Q: The target is a bacterial YdhG-like domain-containing protein.

Target sequence: MPTPKPADVDAYLAAQPPEVRAALVKVRAAMRRALPTSVEAIKYGMPAYLVDGRAVASFAGWKDHYALYIVSSTLFEAITKDLEGREASKGIIRFKLDEPVPESVVVRLSEWNAVAGGIASDVPKKSTKPKAAASPTPKRNTRRRAP

Starting minibinder: SKEEFEGMSREGQLAFTIGMIKTLKILENIVLKIYKAFMALPESKQDPDVEEAIGDTYMIIQTKINDNEDMKAALQQ

Predicted structure:
Amino acid sequence: MPTPKPADVDAYLAAQPPEVRAALVKVRAAMRRALPTSVEAIKYGMPAYLVDGRAVASFAGWKDHYALYIVSSTLFEAITKDLEGREASKGIIRFKLDEPVPESVVVRLSEWNAVAGGIASDVPKKSTKPKAAASPTPKRNTRRRAP
Amino acid sequence: SKEEFEGMSREGQLAFTIGMIKTLKILENIVLKIYKAFMALPESKQDPDVEEAIGDTYMIIQTKINDNEDMKAALQQ
Repeated sequence: MPTPKPADVDAYLAAQPPEVRAALVKVRAAMRRALPTSVEAIKYGMPAYLVDGRAVASFAGWKDHYALYIVSSTLFEAITKDLEGREASKGIIRFKLDEPVPESVVVRLSEWNAVAGGIASDVPKKSTKPKAAASPTPKRNTRRRAP
Repeated sequence: SKEEFEGMSREGQLAFTIGMIKTLKILENIVLKIYKAFMALPESKQDPDVEEAIGDTYMIIQTKINDNEDMKAALQQ
């Protein structure tokens, strides 16, 4: 019988060997902390974190390690700069199972989440400049640009 | 090449970017077929190193698709 695709991240974790699962529970917690507005899903058999329907990061447990997959070259470059000396390429960063997600990675993902995916503005923004809008009286219609 | 891309008109850059996304989605489908065939093997024959290589390849393609989708969006604005 072929190996079934997990329905959700809970099922993905439950299917892992105990030591891999223990590590991935901590990785999941780090991802949720870094990307609080993201949607957690399974994409292509792996846990993924989506902002505005687009994956920003994924993780997977493998035989004796875990990997983070950073699905943006710009974000990946920033993350790997913080991780001097670690081997990382092509959006993939590998970690030993006893190695927590570095806080610098959490910070970079958090910063990306706050900017709605980090695609700042190669393009003129037509979004309402709320500007001021951040916290003003809500009596005016508030156009927020969908992300 | 980077130099060739930067020398194109905006319309040329957009057409190139759309073509790249199309090619990458073809590659995505090929890798998905490979993964499906791999997962149909008996579990004792599912080499974990091969599974990881397939997964890594899939995610690299996703990164490239995302980068090109961002470029497309920028060129259309």

A: All structures and outcomes here are computed, not measured experimentally.

Q: The first trial is E51D/E52Q, in binder helix 3. Both glutamates rest against target W62, and E52 also hydrogen-bonds to target H65 and salt-bridges R94. Is the interaction likely to be reinforced?

A: No, likely undermined severely. No reliable pose emerges, perhaps because glutamine lacks the charge to pair with target R94.

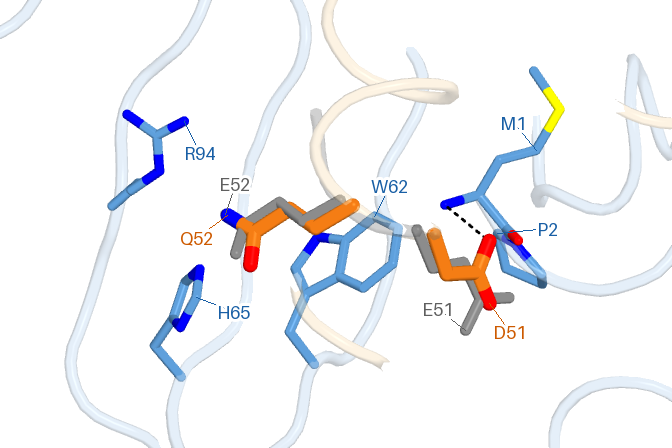
E51D/E52Q near target W62, H65 and R94, with old side chains gray, new ones orange and target residues blue. Dashes in these pictures mark polar contacts in a single prediction; a bond that most other predictions lack is treated as absent in the text.

Q: Binder D49 grazes target K63, while E51 meets target W62. D49Q/E51W: keep or toss, binding-wise?

A: Toss; predicted binding worsens greatly. The tryptophan still meets target W62, but the glutamine finds no stable partner, and the binder shifts, losing contacts with target T3, V71 and S72. The bulky ring may displace it.

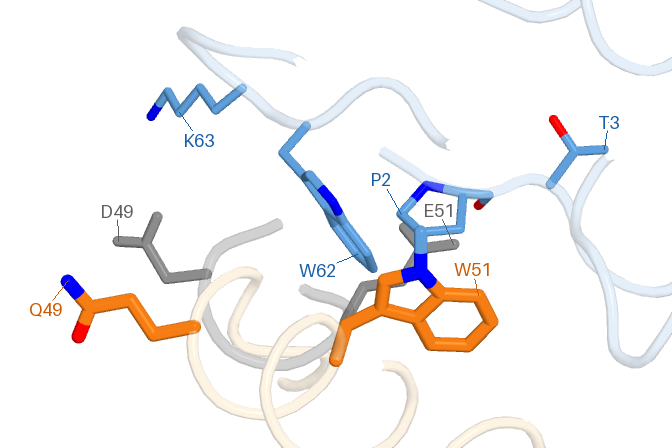
D49Q/E51W near target W62 and K63.

Q: Binder A40, in helix 2, and E43, in the following loop, brush target P2 and T3, respectively. What happens to binding with A40S/E43V?

A: It probably deteriorates. The valine gains a backbone hydrogen bond to target M1, and binder N66 bonds to target R54, so the contacts don't explain the decline.

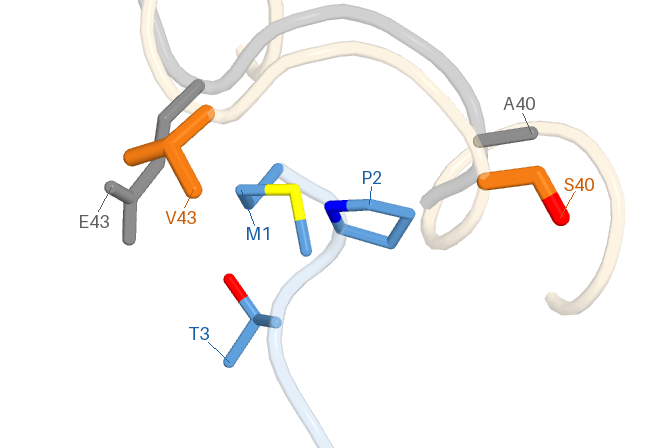
A40S/E43V near target M1, P2 and T3.

Q: E51S/E52I replaces the glutamates facing target W62, H65 and R94. Is that likely to reinforce the interaction?

A: No, it is likely much weakened, with no dependable placement of the binder. Losing the salt bridge to target R94 is again a plausible cause, though neither replacement is tested alone.

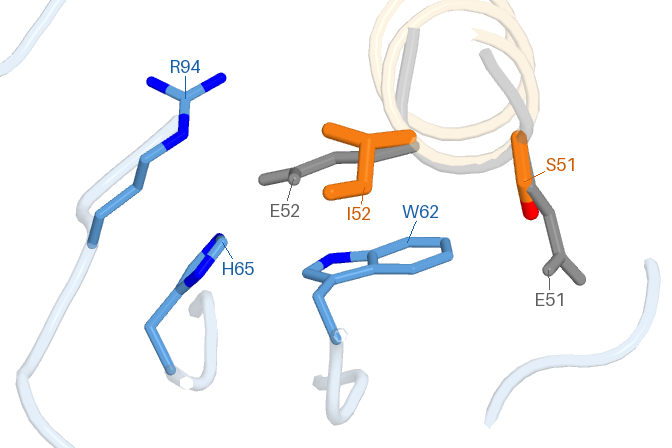
E51S/E52I laid onto the reference pose, near target W62, H65 and R94.

Q: In helix 3, binder T63 lies against target V71 and S72, while binder A74 has no regular partner. Keep or toss T63E/A74H?

A: Toss; modelled binding worsens sharply. The glutamate touches target V71 and S73, the histidine stays unengaged, and binder M39 leaves target T3. A longer, charged side chain may fit poorly at 63.

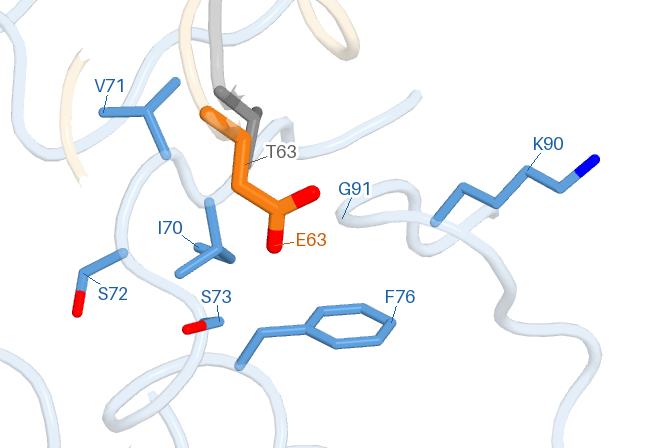
T63E near target V71, S72 and S73.

Q: Binder E51 touches target W62, and G55, a helical turn along, only skims target M46. What happens with E51D/G55R?

A: Binding probably improves, making this the reference. The aspartate retains target W62, while the arginine lies against target M46 and W62 and hydrogen-bonds to the backbone of Y44 and G45. It plausibly fills space glycine leaves empty, although the gain belongs to the pair.

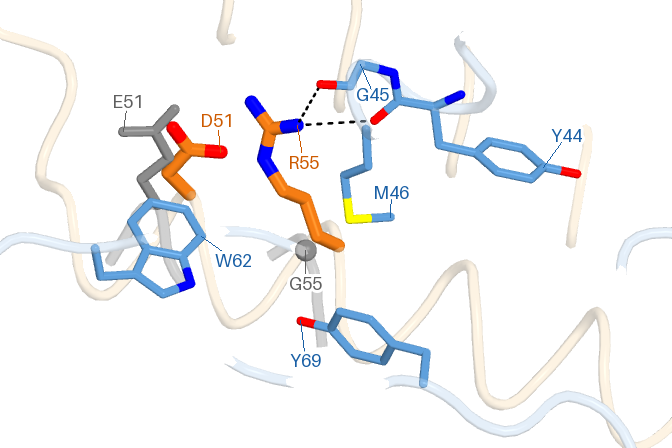
E51D/G55R near target Y44, G45, M46 and W62.

Q: Binder loop residue Q46 hydrogen-bonds to target T3, and Y58 in helix 3 leans on target Y44. Is Q46R/Y58L likely to reinforce the interaction?

A: Yes, likely reinforced, and both join the reference. Those contacts persist, while binder E28 and M59 now reach target Y44, and M59 also meets target V71. The smaller leucine may let its neighbors settle closer.

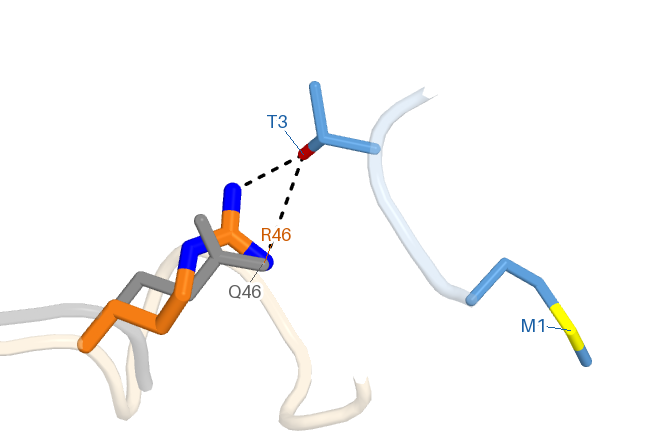
Q46R near target M1 and T3.

Q: Binder loop residue L41 has no lasting contact, whereas R55 engages target G45, M46 and W62. L41F/R55M: keep or toss?

A: Toss; binding is predicted to worsen. The phenylalanine stays unengaged. Methionine touches target Y44, M46 and W62, but its side chain cannot donate a hydrogen bond to the G45 backbone. That may explain why the pose moves and binder M59 loses target S58 and V71.

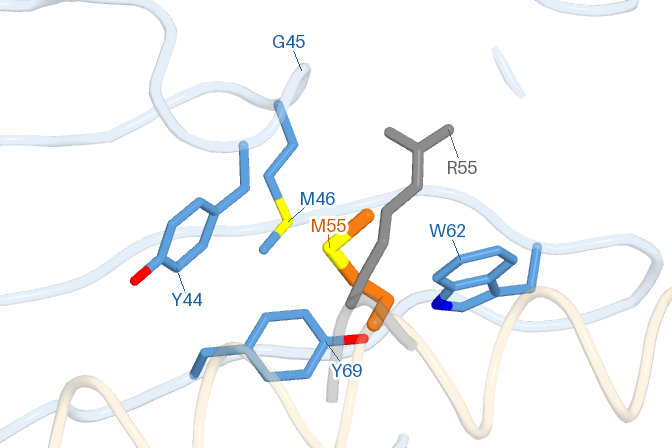
R55M near target Y44, G45, M46 and W62.

Q: Binder L32, in helix 2, touches target Y44, and T63 touches target V71 and S72. What happens with L32I/T63Y?

A: Binding probably deteriorates greatly. Isoleucine loses target Y44, while tyrosine additionally reaches target S73, F76, K90 and G91. Binder K64 ends up near the likewise positive target K90, so repulsion and crowding may outweigh the added contact.

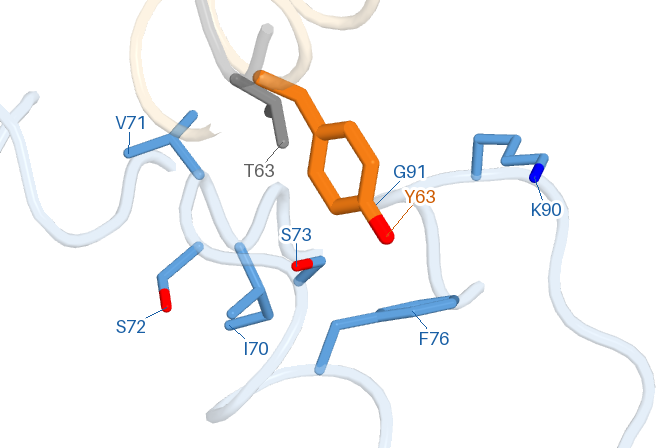
T63Y near target V71, S72, F76 and K90.

Q: Binder M39, in helix 2, now just brushes target P2 and T3, and L58 rests on target Y44. Is M39R/L58M likely to reinforce the interaction?

A: No, likely undermined. Arginine grazes target T3 and methionine keeps Y44, but binder M59 loses target S58 and binder Q62 loses target K43. The replacements may unsettle that stretch of helix 3.

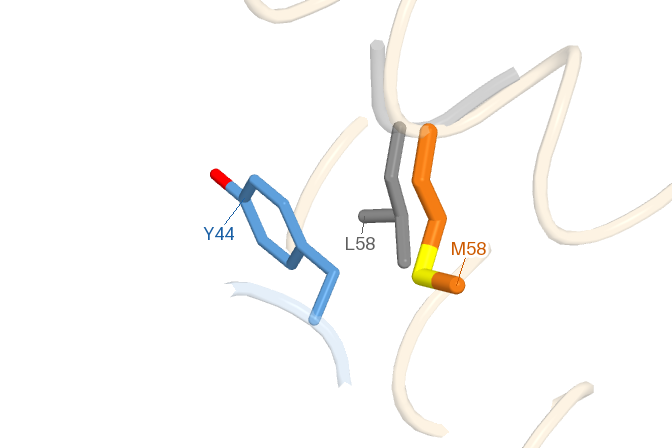
L58M beside target Y44.

Q: In helix 3, binder D56 hydrogen-bonds to target Y69, touches I92 and salt-bridges R94. Binder E69 skims target R54. Keep or toss D56E/E69R?

A: Toss; computed binding worsens. Glutamate keeps target I92 and R94 but loses the Y69 bond, perhaps being too long. The arginine has no steady partner, and binder N66 stops resting against target R54.

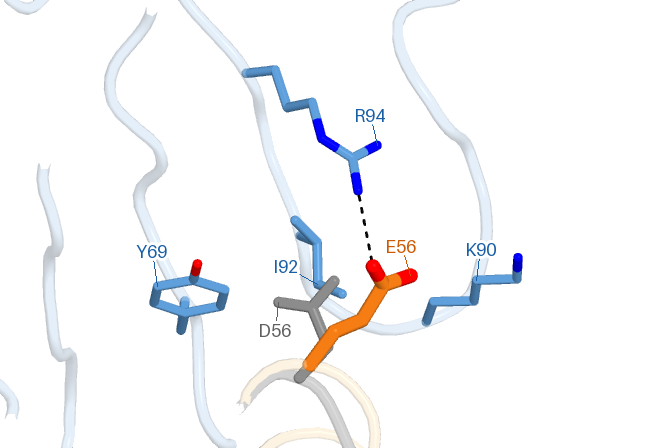
D56E near target Y69, I92 and R94.

Q: Further along, binder N66 touches target R54 and hydrogen-bonds to the backbone of A55 and V71, while binder D67 bonds to target S73. What happens with N66Y/D67S?

A: Binding probably deteriorates badly. Tyrosine lies against target R54 and V71, serine merely grazes target D122, and the binder shifts. Those hydrogen bonds all vanish, suggesting that they help position the helix.

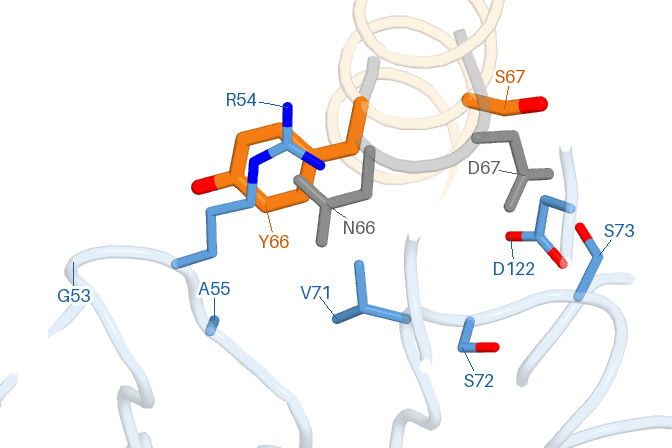
N66Y/D67S near target R54, A55, V71 and S73.

Q: Binder Q62, also in helix 3, hydrogen-bonds to target K43 and Y44 and touches V71. Binder N66 holds target R54, A55 and V71. Is Q62L/N66Q likely to reinforce the interaction?

A: Yes, likely reinforced, and this becomes the reference. Leucine nestles against target K43, Y44 and V71. Glutamine preserves asparagine's bonds and adds a backbone hydrogen bond with target R54, and binder Y35 now meets target Y44. Nonpolar packing and longer polar reach may both contribute.

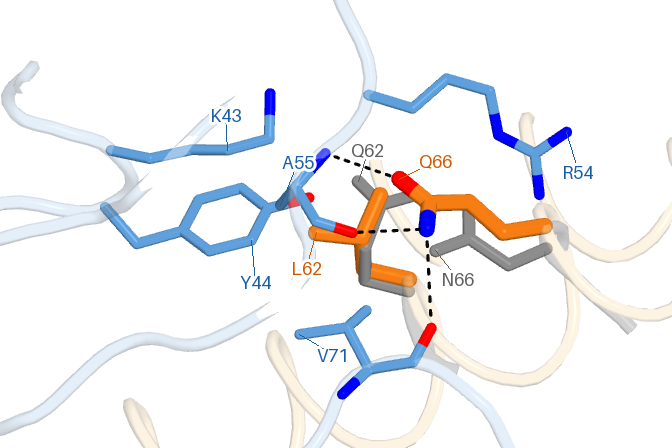
Q62L/N66Q near target K43, Y44, R54, A55 and V71.

Q: Binder D56 engages target Y69, I92 and R94, and binder M59 sits among target Y44, M46, S58 and Y69. D56L/M59K: keep or toss?

A: Toss; expected binding worsens drastically, and no trustworthy pose remains. Removing a salt bridge while putting a charge into a largely nonpolar patch is the likely problem.

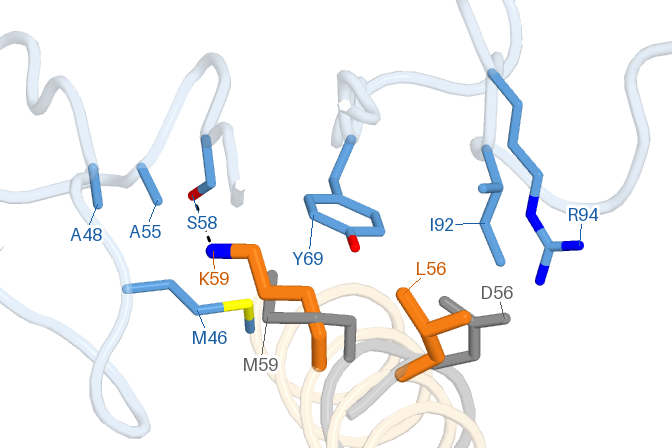
D56L/M59K near target M46, S58, Y69 and R94.

Q: Binder loop residues L41 and P42 have no consistent target contact. What happens with L41F/P42W?

A: Binding probably deteriorates severely, leaving the binder's placement uncertain. Direct contacts don't explain this, but proline's rigidity may help shape the loop.

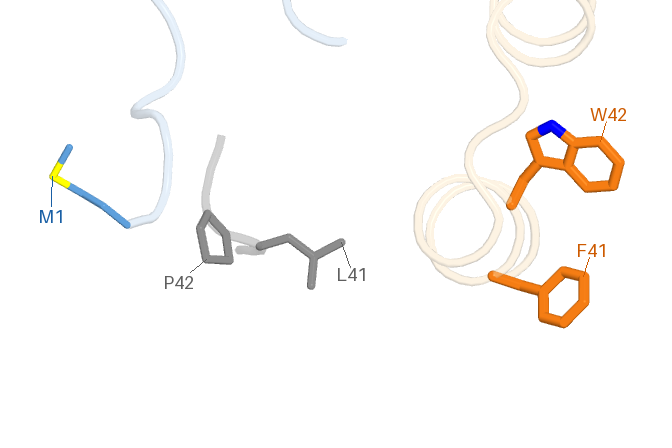
L41F/P42W laid onto the reference pose, near target M1.

Q: L41F/D56L changes that unengaged loop leucine and the aspartate bonded to target Y69 and R94. Is the interaction likely to be reinforced?

A: No, likely undermined. Phenylalanine brushes target M1 and P2. The new leucine touches target Y69 and I92, while binder I60 loses I92. Nonpolar contact seems a poor substitute for aspartate's hydrogen bond and salt bridge, though L41F may share the blame.

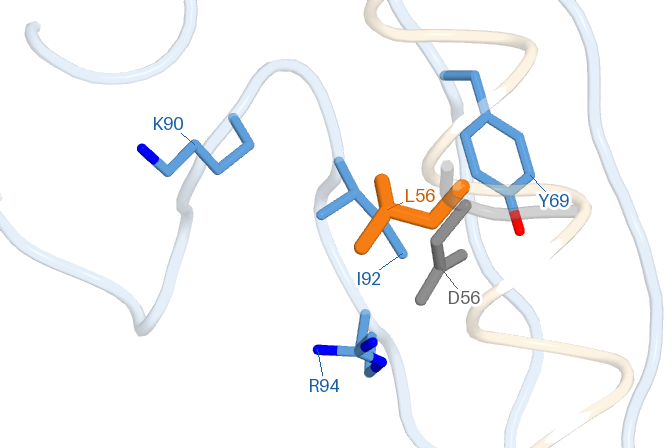
D56L near target Y69, I92 and R94.

Q: Binder L32 and Y35, in helix 2, both lean on target Y44. Keep or toss L32Y/Y35K?

A: Either. Predicted binding is about level, so the reference stays. Both new residues still touch target Y44, suggesting a tolerant spot, although binder R55 loses its bond to target G45.

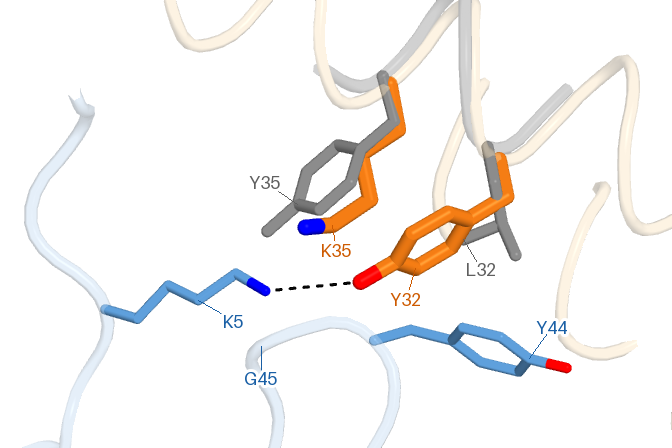
L32Y/Y35K near target K5, Y44 and G45.

Q: Which design comes out best?

A: The one carrying Q46R/E51D/G55R/Y58L/Q62L/N66Q, predicted to bind far better than the start, with a confidently modelled interface.

Its sequence: SKEEFEGMSREGQLAFTIGMIKTLKILENIVLKIYKAFMALPESKRDPDVDEAIRDTLMIILTKIQDNEDMKAALQQ

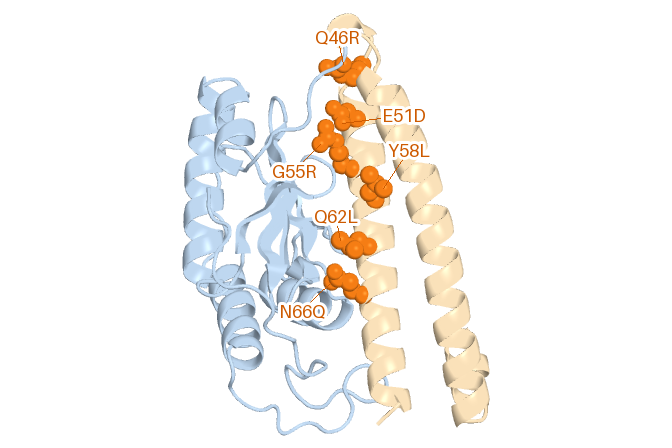
The final complex, with the target pale blue, the binder pale orange and side chains that differ from the start as orange spheres.

Q: What does this target want from a binder?

A: The predictions favor an interface carried mainly by helix 3, though paired replacements make individual roles inferences. In the middle, they favor nonpolar binder residues L58, M59 and L62 against the patch formed by target Y44, M46, Y69 and V71, with a compact threonine at binder 63.

Polar anchors flank that patch. On one side, the binder's acidic E52 and D56 pair with target R94, and its R55 reaches the target backbone at Y44 and G45. On the other, binder Q66 offers an amide to the backbone of target A55 and V71, binder D67 bonds to target S73, and binder D70 pairs with target R54.

On the binder, the predictions argue against removing the acids at 52, 56 or 67, lengthening 56, putting charge at 59 or 63, and placing large aromatics at 51, 63, 66 or loop positions 41 and 42.